Mutations in a minibinder against a Bacillota MPN domain

The target was an MPN domain-containing protein from Bacillota, or possibly one domain of it.

Target sequence: MVHPRELFKEALRRSAASVICLHNHPSGDPAPSHEDIEVTKRLIECGHILGMEVLDHIIIGDRKFSSLKEQGYI

Starting binder sequence: MTEEEARRYLRAAAAEALPPDVDVRIRPIEYYSRPDGTVHIKAELERDDGEGPLVVFMDDDVLEDELVPVEEGPDYTRYRVN

Computed backbone of the complex, before any changes:
């Protein structure tokens, strides 16, 4: 899982307007954990302060993925 | 995961997050390792609607392609695919 500091340091270096996070679950199950959801909400708060929109967080499983935005968590 | 698969995930993520008539161009994908051996993918996607760039961060430790080091940092190595 990428940490907010690392993500926004790089996004600022690239002058990004928006950001998406992806990560894989080694289990192959793309269902988001409670921690995945909470971290994403924190990233969104930071993005609002910095003027960068976190558009989504995508979790990759075995040949499938979950979008936290599509599933209504964010 | 291969670079081809990573590109497919990047396009799918952009398609889910952006308006349907916005297209993206994927800049060369950057690969980084940390001292613990994990590999991170960082990609810049240029939107065709005049908005600023979209940056995608991918935390993935299962990269199957051969990597060639191109830059050394204090706590990372940056790679490209051979």
């Amino acid at each position: 899982m990428v940490h907010p500091r690392e993500l926004f340091k790089e996004a600022l270096r690239r002058s990004a307007a928006s950001v998406i996070c992806l990560h894989n679950h080694p289990s192959g199950d793309p269902a988001p954990s409670h921690e995945d959801i909470e971290v994403t909400k924190r990233l969104i708060e930071c993005g609002h302060i910095l003027g960068m929109e976190v558009l989504d967080h995508i979790i990759i499983g075995d040949r499938k993925f979950s979008s936290l935005k599509e599933q209504g968590y964010i | 995961m291969t670079e081809e698969e990573a590109r497919r995930y990047l396009r799918a993520a952009a398609a889910e997050a952006l308006p349907p008539d916005v297209d993206v161009r994927i800049r060369p994908i950057e690969y980084y390792s940390r001292p613990d051996g994990t590999v991170h993918i960082k990609a810049e996607l240029e939107r065709d609607d005049g908005e600023g760039p979209l940056v995608v961060f991918m935390d993935d430790d299962v990269l199957e392609d051969e990597l060639v080091p191109v830059e050394e940092g204090p706590d990372y190595t940056r790679y490209r695919v051979n």

All structures and effects on binding described here were computed rather than measured.

The first round introduced Ala14Met into the binder's first helix. Predicted binding after this mutation was far weaker. Alanine had only grazed target Ile20, and with methionine the binder could not be placed reliably. So slight a contact explains little, but alanine may have suited the packing of the helix within the binder.

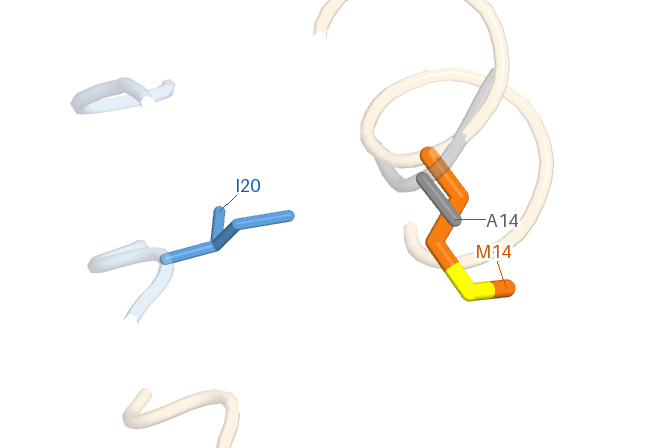
Ala14Met near target Ile20, with the old side chain in gray, the new one in orange and the target in blue. In every panel, a dashed line is a polar contact in that particular model; some don't hold up in repeat predictions, and the text doesn't count them.

Round two combined Gly52Phe, in a loop, with Phe57Leu, in strand 4. Upon these mutations, the complex was predicted to form far less readily. Gly52 had brushed target Ala17, while Phe57 had rested against target Leu7, Glu10 and Val19 and made backbone hydrogen bonds to Ile20 and Leu22. The variant gave no trustworthy complex, and the effects of its two mutations could not be separated.

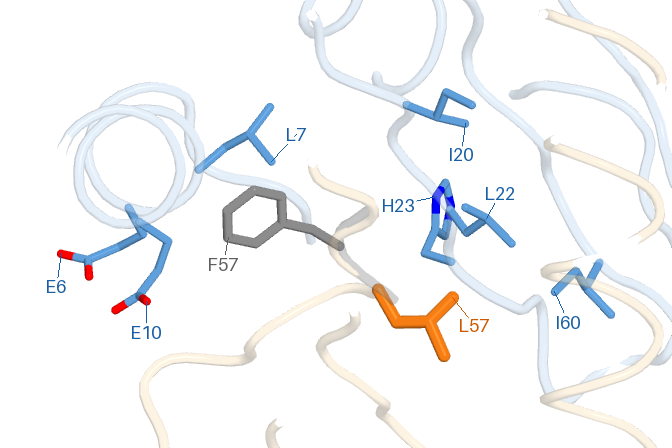
Phe57Leu among target residues including Leu7, Glu10, Ile20 and Leu22.

Round three placed Ala12Ile and Ala17Met in helix 1, making the binder a looser predicted partner. Ile12 kept alanine's contact with target Phe65. Met17 retained target Ile20 and Leu55 and also reached Asp56 and Lys69. The wider contact did not account for the decline, which could have come from either mutation.

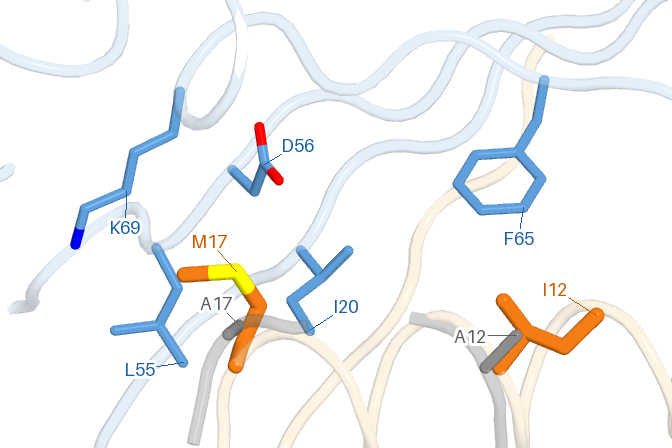
Ala17Met and Ala12Ile with target Ile20, Leu55, Asp56, Phe65 and Lys69.

After Ala14Gly in round four, the binder was expected to hold the target far more loosely than the running best, still the starting design. The light contact with target Ile20 gave way to an uncertain binding arrangement. Since both shrinking and enlarging this residue did harm, alanine probably offered a useful combination of small size and helix preference.

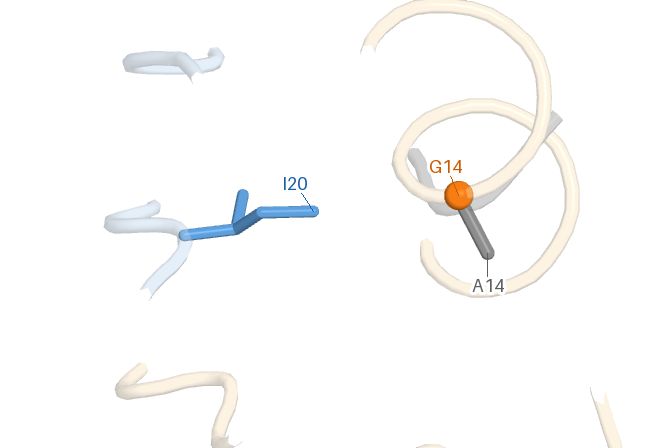
Ala14Gly beside target Ile20.

Round five tried Glu16Tyr in helix 1. Predicted binding was about the same. Glutamate had sat near the like charge of target Glu70, whereas tyrosine hydrogen-bonded to it and lay against target Ile58, Phe65 and Ser67. Binder Asp59 also gained a hydrogen bond to the backbone of target Val2. These contacts brought no clear benefit, and the mutation was not kept.

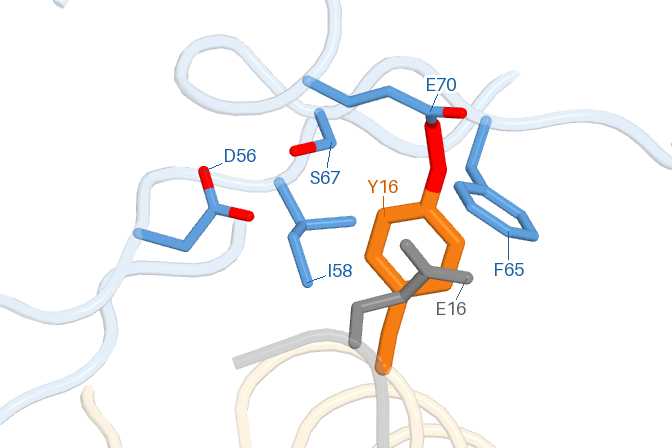
Glu16Tyr with target Asp56, Ile58, Phe65, Ser67 and Glu70.

Upon Glu16Arg in round six, the complex was predicted to form more readily. Arginine made a salt bridge with target Glu70 and leaned on target Phe65, while binder Pro53 gained contact with target Ser15. Tyrosine had also removed the repulsion, so the advantage probably came from supplying an opposite charge. This variant became the running best.

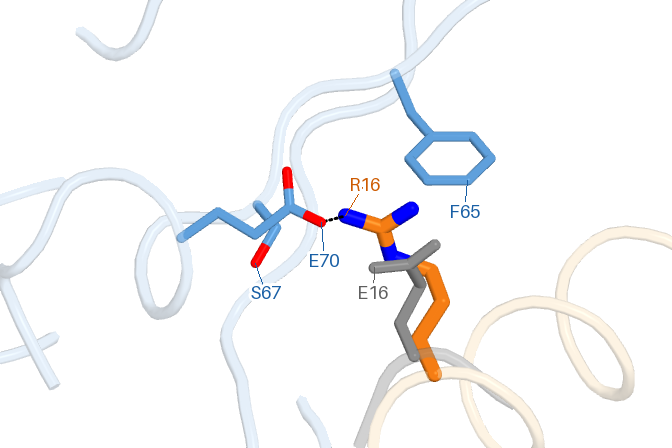
Glu16Arg with target Phe65, Ser67 and Glu70.

With Tyr31Ile engineered into strand 2 in round seven, the target had a looser predicted partner. Neither side chain touched the target consistently, so the contacts offered no explanation. An effect on the binder's own fold was possible.

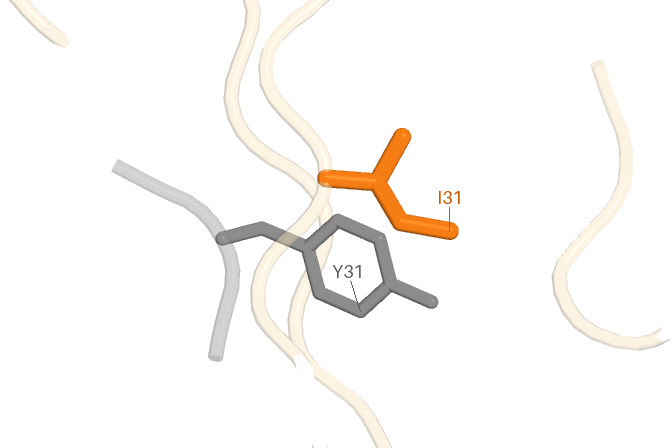
Tyr31Ile, with no target residue near enough to be drawn.

After Phe57His in round eight, the modelled binder held on more loosely than the running best. Histidine preserved the backbone bonds to target Ile20 and Leu22, but of the phenylalanine's neighbors in the running best, target Val2, Glu6 and Leu7, it kept only Leu7. Binder Val55 gained target Ala11, while binder Lys42 lost its salt bridge to target Glu10 and binder Asp59 its backbone bond to target Asn24. A smaller, more polar ring apparently filled this site less well.

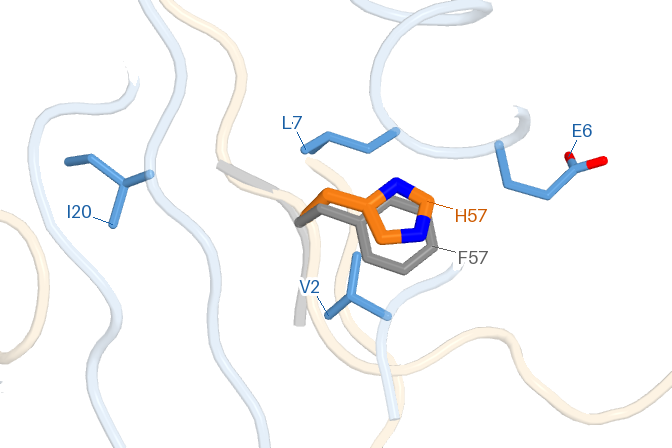
Phe57His with target Val2, Glu6, Leu7 and Ile20.

Round nine tested Ala14Phe. Computed binding was far weaker. Where alanine had just reached target Ile20, phenylalanine left no dependable model of the complex. Together with methionine and glycine, it suggested a position with little tolerance for any change in size.

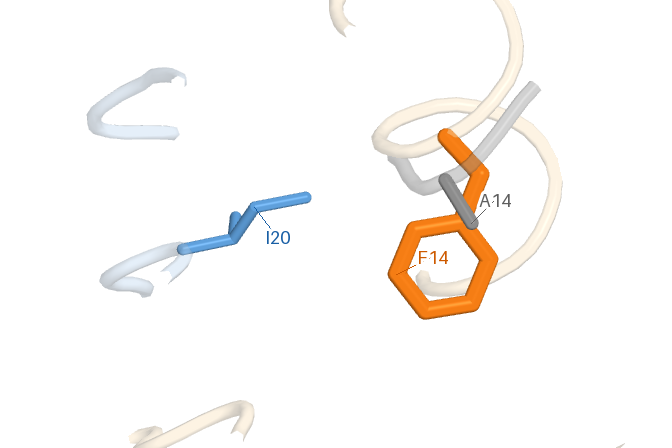
Ala14Phe beside target Ile20.

Upon Asp61Leu in round ten, in the loop after strand 4, the complex was expected to form more readily. Aspartate had skimmed target Asn24, and leucine made no lasting contact, but neighboring binder Asp60 gained a hydrogen bond from its backbone to target Asn24. The benefit may have been indirect, through a shift in the loop or the removal of a charge. Leu61 joined Arg16 in the running best.

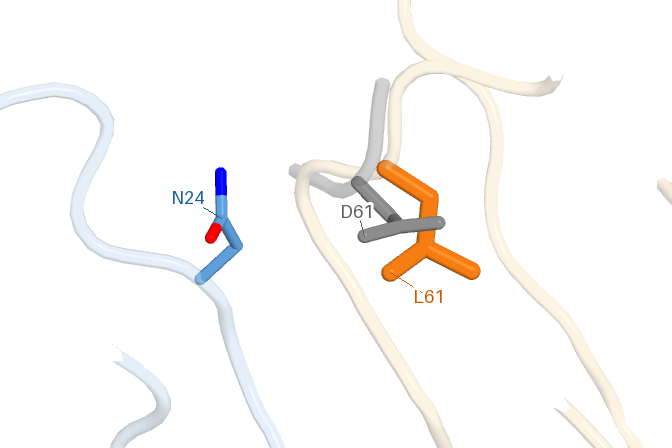
Asp61Leu near target Asn24.

Round eleven engineered Lys42Glu into strand 3, leaving the binder an essentially unchanged partner in the prediction. Both side chains lay against target Glu10, but a salt bridge became a pairing of like charges. That bridge apparently contributed little overall. The running best kept lysine.

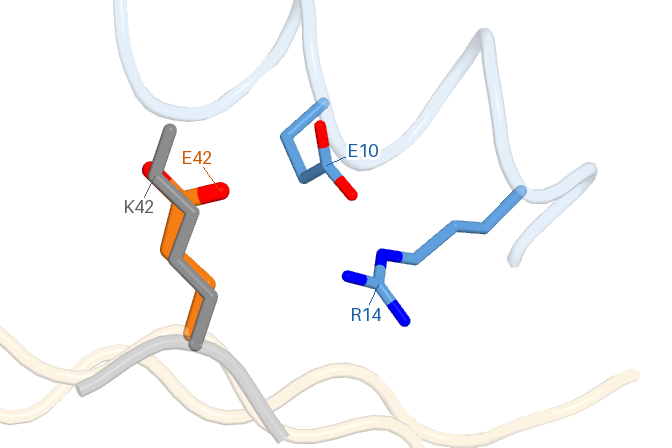
Lys42Glu with target Glu10 and Arg14.

After Tyr32Thr in round twelve, the binder was predicted to grip far more loosely than the running best. This strand 2 tyrosine had made only glancing contact with target Arg14, and threonine had no stable partner. Binder Asp59 also lost its hydrogen bond to the backbone of target Val2. These losses seemed small for the effect, so the ring may also have supported the binder's sheet.

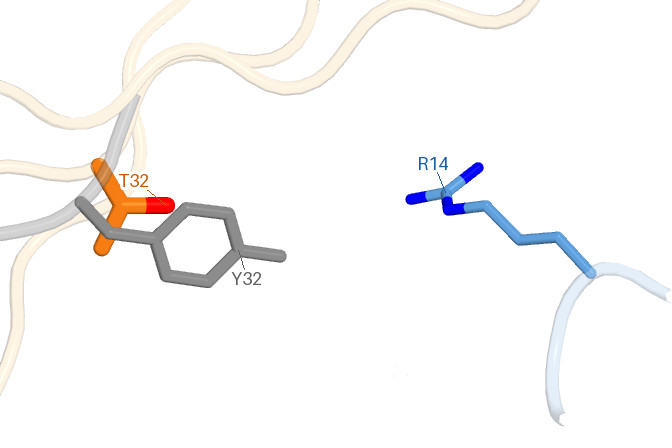
Tyr32Thr near target Arg14.

Round thirteen put Leu54Phe in strand 4. Modelled binding was far weaker. Leucine had fitted against target Ser18, Val19 and Ile20, whereas the variant could not be positioned with confidence. A bulky, rigid ring may have been a poor fit where the two proteins' strands paired.

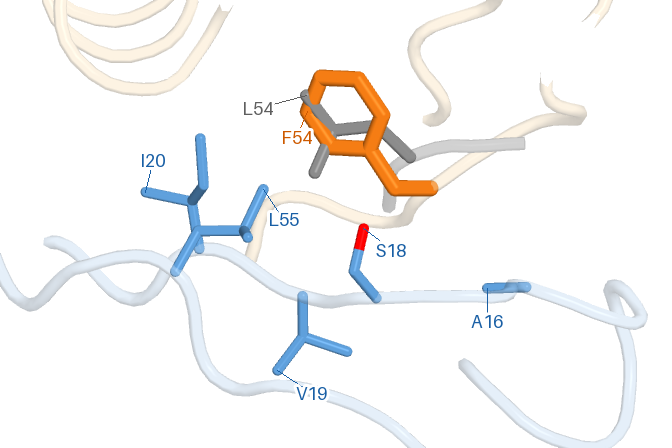
Leu54Phe with target Ala16, Ser18, Val19, Ile20 and Leu55.

Upon Arg34Leu in round fourteen, the complex was predicted to form far less readily. Arginine had reached from strand 2 to make a salt bridge with target Glu6, and leucine found no regular contact. Losing that attraction to the target's helix was a plausible cause.

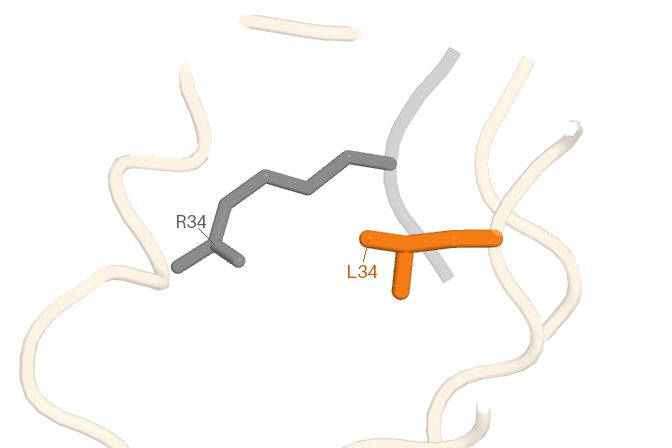
Arg34Leu, with the old binder laid onto the new pose and no target residue close enough to show.

With Leu54Lys and Phe57Ile built into strand 4 in round fifteen, the binder was a far looser predicted partner. Lys54 exchanged leucine's packing along target Ser18 to Ile20 for a hydrogen bond to Ser18. Ile57 still met target Leu7 and Glu10 but lacked the backbone bonds to Ile20 and Leu22. Elsewhere, binder Met1, Tyr9 and Arg16 gained packing contacts while Ala13 and Pro53 lost some. The strand pairing seemed disturbed, though neither mutation could be blamed alone.

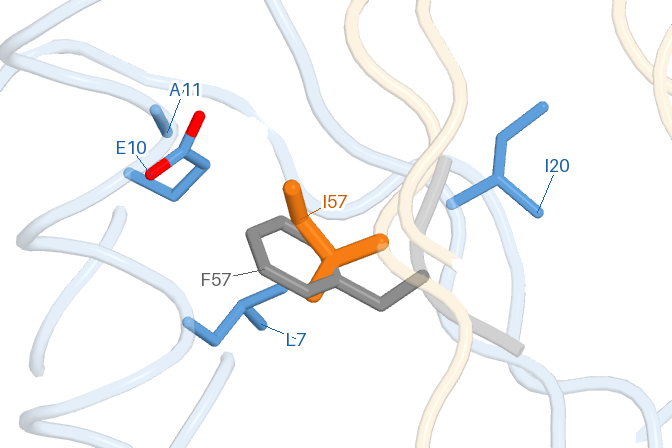
Phe57Ile with target Leu7, Glu10, Ala11 and Ile20.

After His40Glu in strand 3 and Met58Val in strand 4, the binder of round sixteen was expected to hold on more loosely than the running best. Glu40 lost histidine's faint contact with target Glu6, while Val58 still touched target Leu22. Either the added negative charge or the shorter hydrophobic side chain could have been responsible.

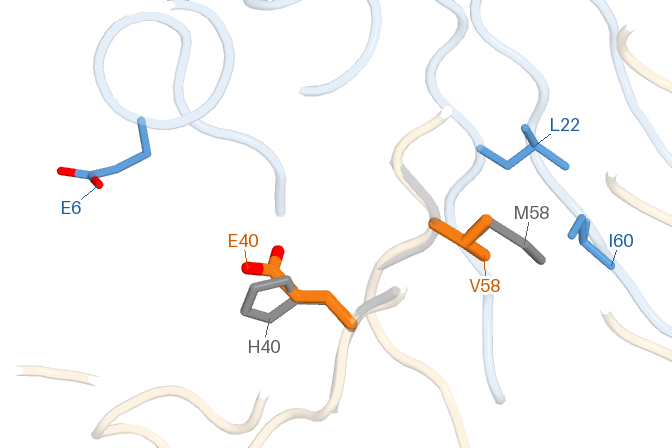
Met58Val and His40Glu with target Glu6, Leu22 and Ile60.

Round seventeen paired Lys42Glu with Asp59Phe, in strand 4. Predicted binding was stronger, and both were kept. Phe59 gave up aspartate's hydrogen bonds to the backbone of target Met1 and Val2, retained the backbone pairing with Leu22 and Asn24, and nestled against target Val2, Leu7, Cys21 and His23. Glu42 lay near the like charge of target Glu10 but formed a salt bridge with target Arg14. Binder Glu30 gained a salt bridge to target Arg13, and binder Tyr32 packed against and hydrogen-bonded to target Glu10. Because Lys42Glu alone had changed little, the gain probably came from the ring covering a largely nonpolar patch, although the mutations may have cooperated.

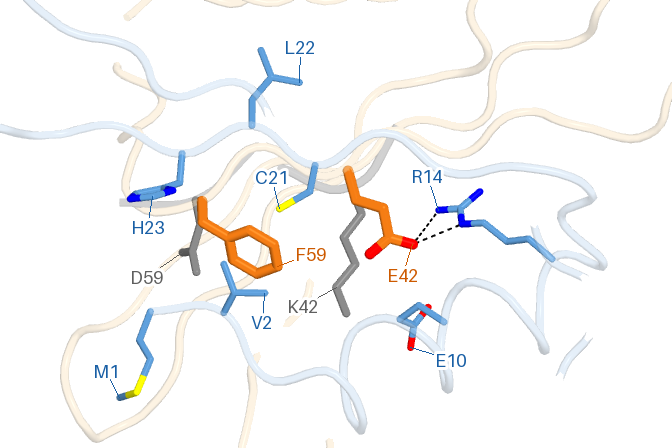
Asp59Phe and Lys42Glu with target residues including Val2, Glu10, Arg14, Cys21 and His23.

The best design overall carried Glu16Arg, Lys42Glu, Asp59Phe and Asp61Leu. Its predicted binding was far better than that of the start, and its interface was modelled with confidence.

Final binder sequence: MTEEEARRYLRAAAARALPPDVDVRIRPIEYYSRPDGTVHIEAELERDDGEGPLVVFMFDLVLEDELVPVEEGPDYTRYRVN

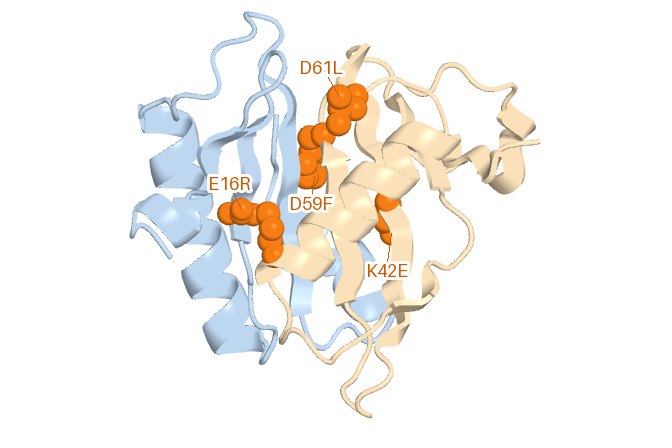
The final complex, with the target in pale blue, the binder in pale orange and the side chains that differ from the start as orange spheres.

Against this target, the predictions favor a binder whose residues 53 to 59 pair backbone to backbone with target Ala17 to Asn24. That segment does best with hydrophobic side chains, notably leucine at 54 and phenylalanine at 57 and 59. On binder helix 1, they favor alanine at 14 and arginine at 16, opposite target Glu70. The binder's sheet meets target Arg13 and Arg14 with glutamates and benefits from keeping Tyr31, Tyr32 and Arg34, even where direct contacts do not show why. Leucine is preferred to aspartate at binder position 61, where it touched target Asn24 in the final model. The changes to avoid in the binder are resizing Ala14, putting a ring at 54 and giving Phe57 a smaller, more polar replacement, and extra contacts alone should not be taken as a sign of tighter predicted binding.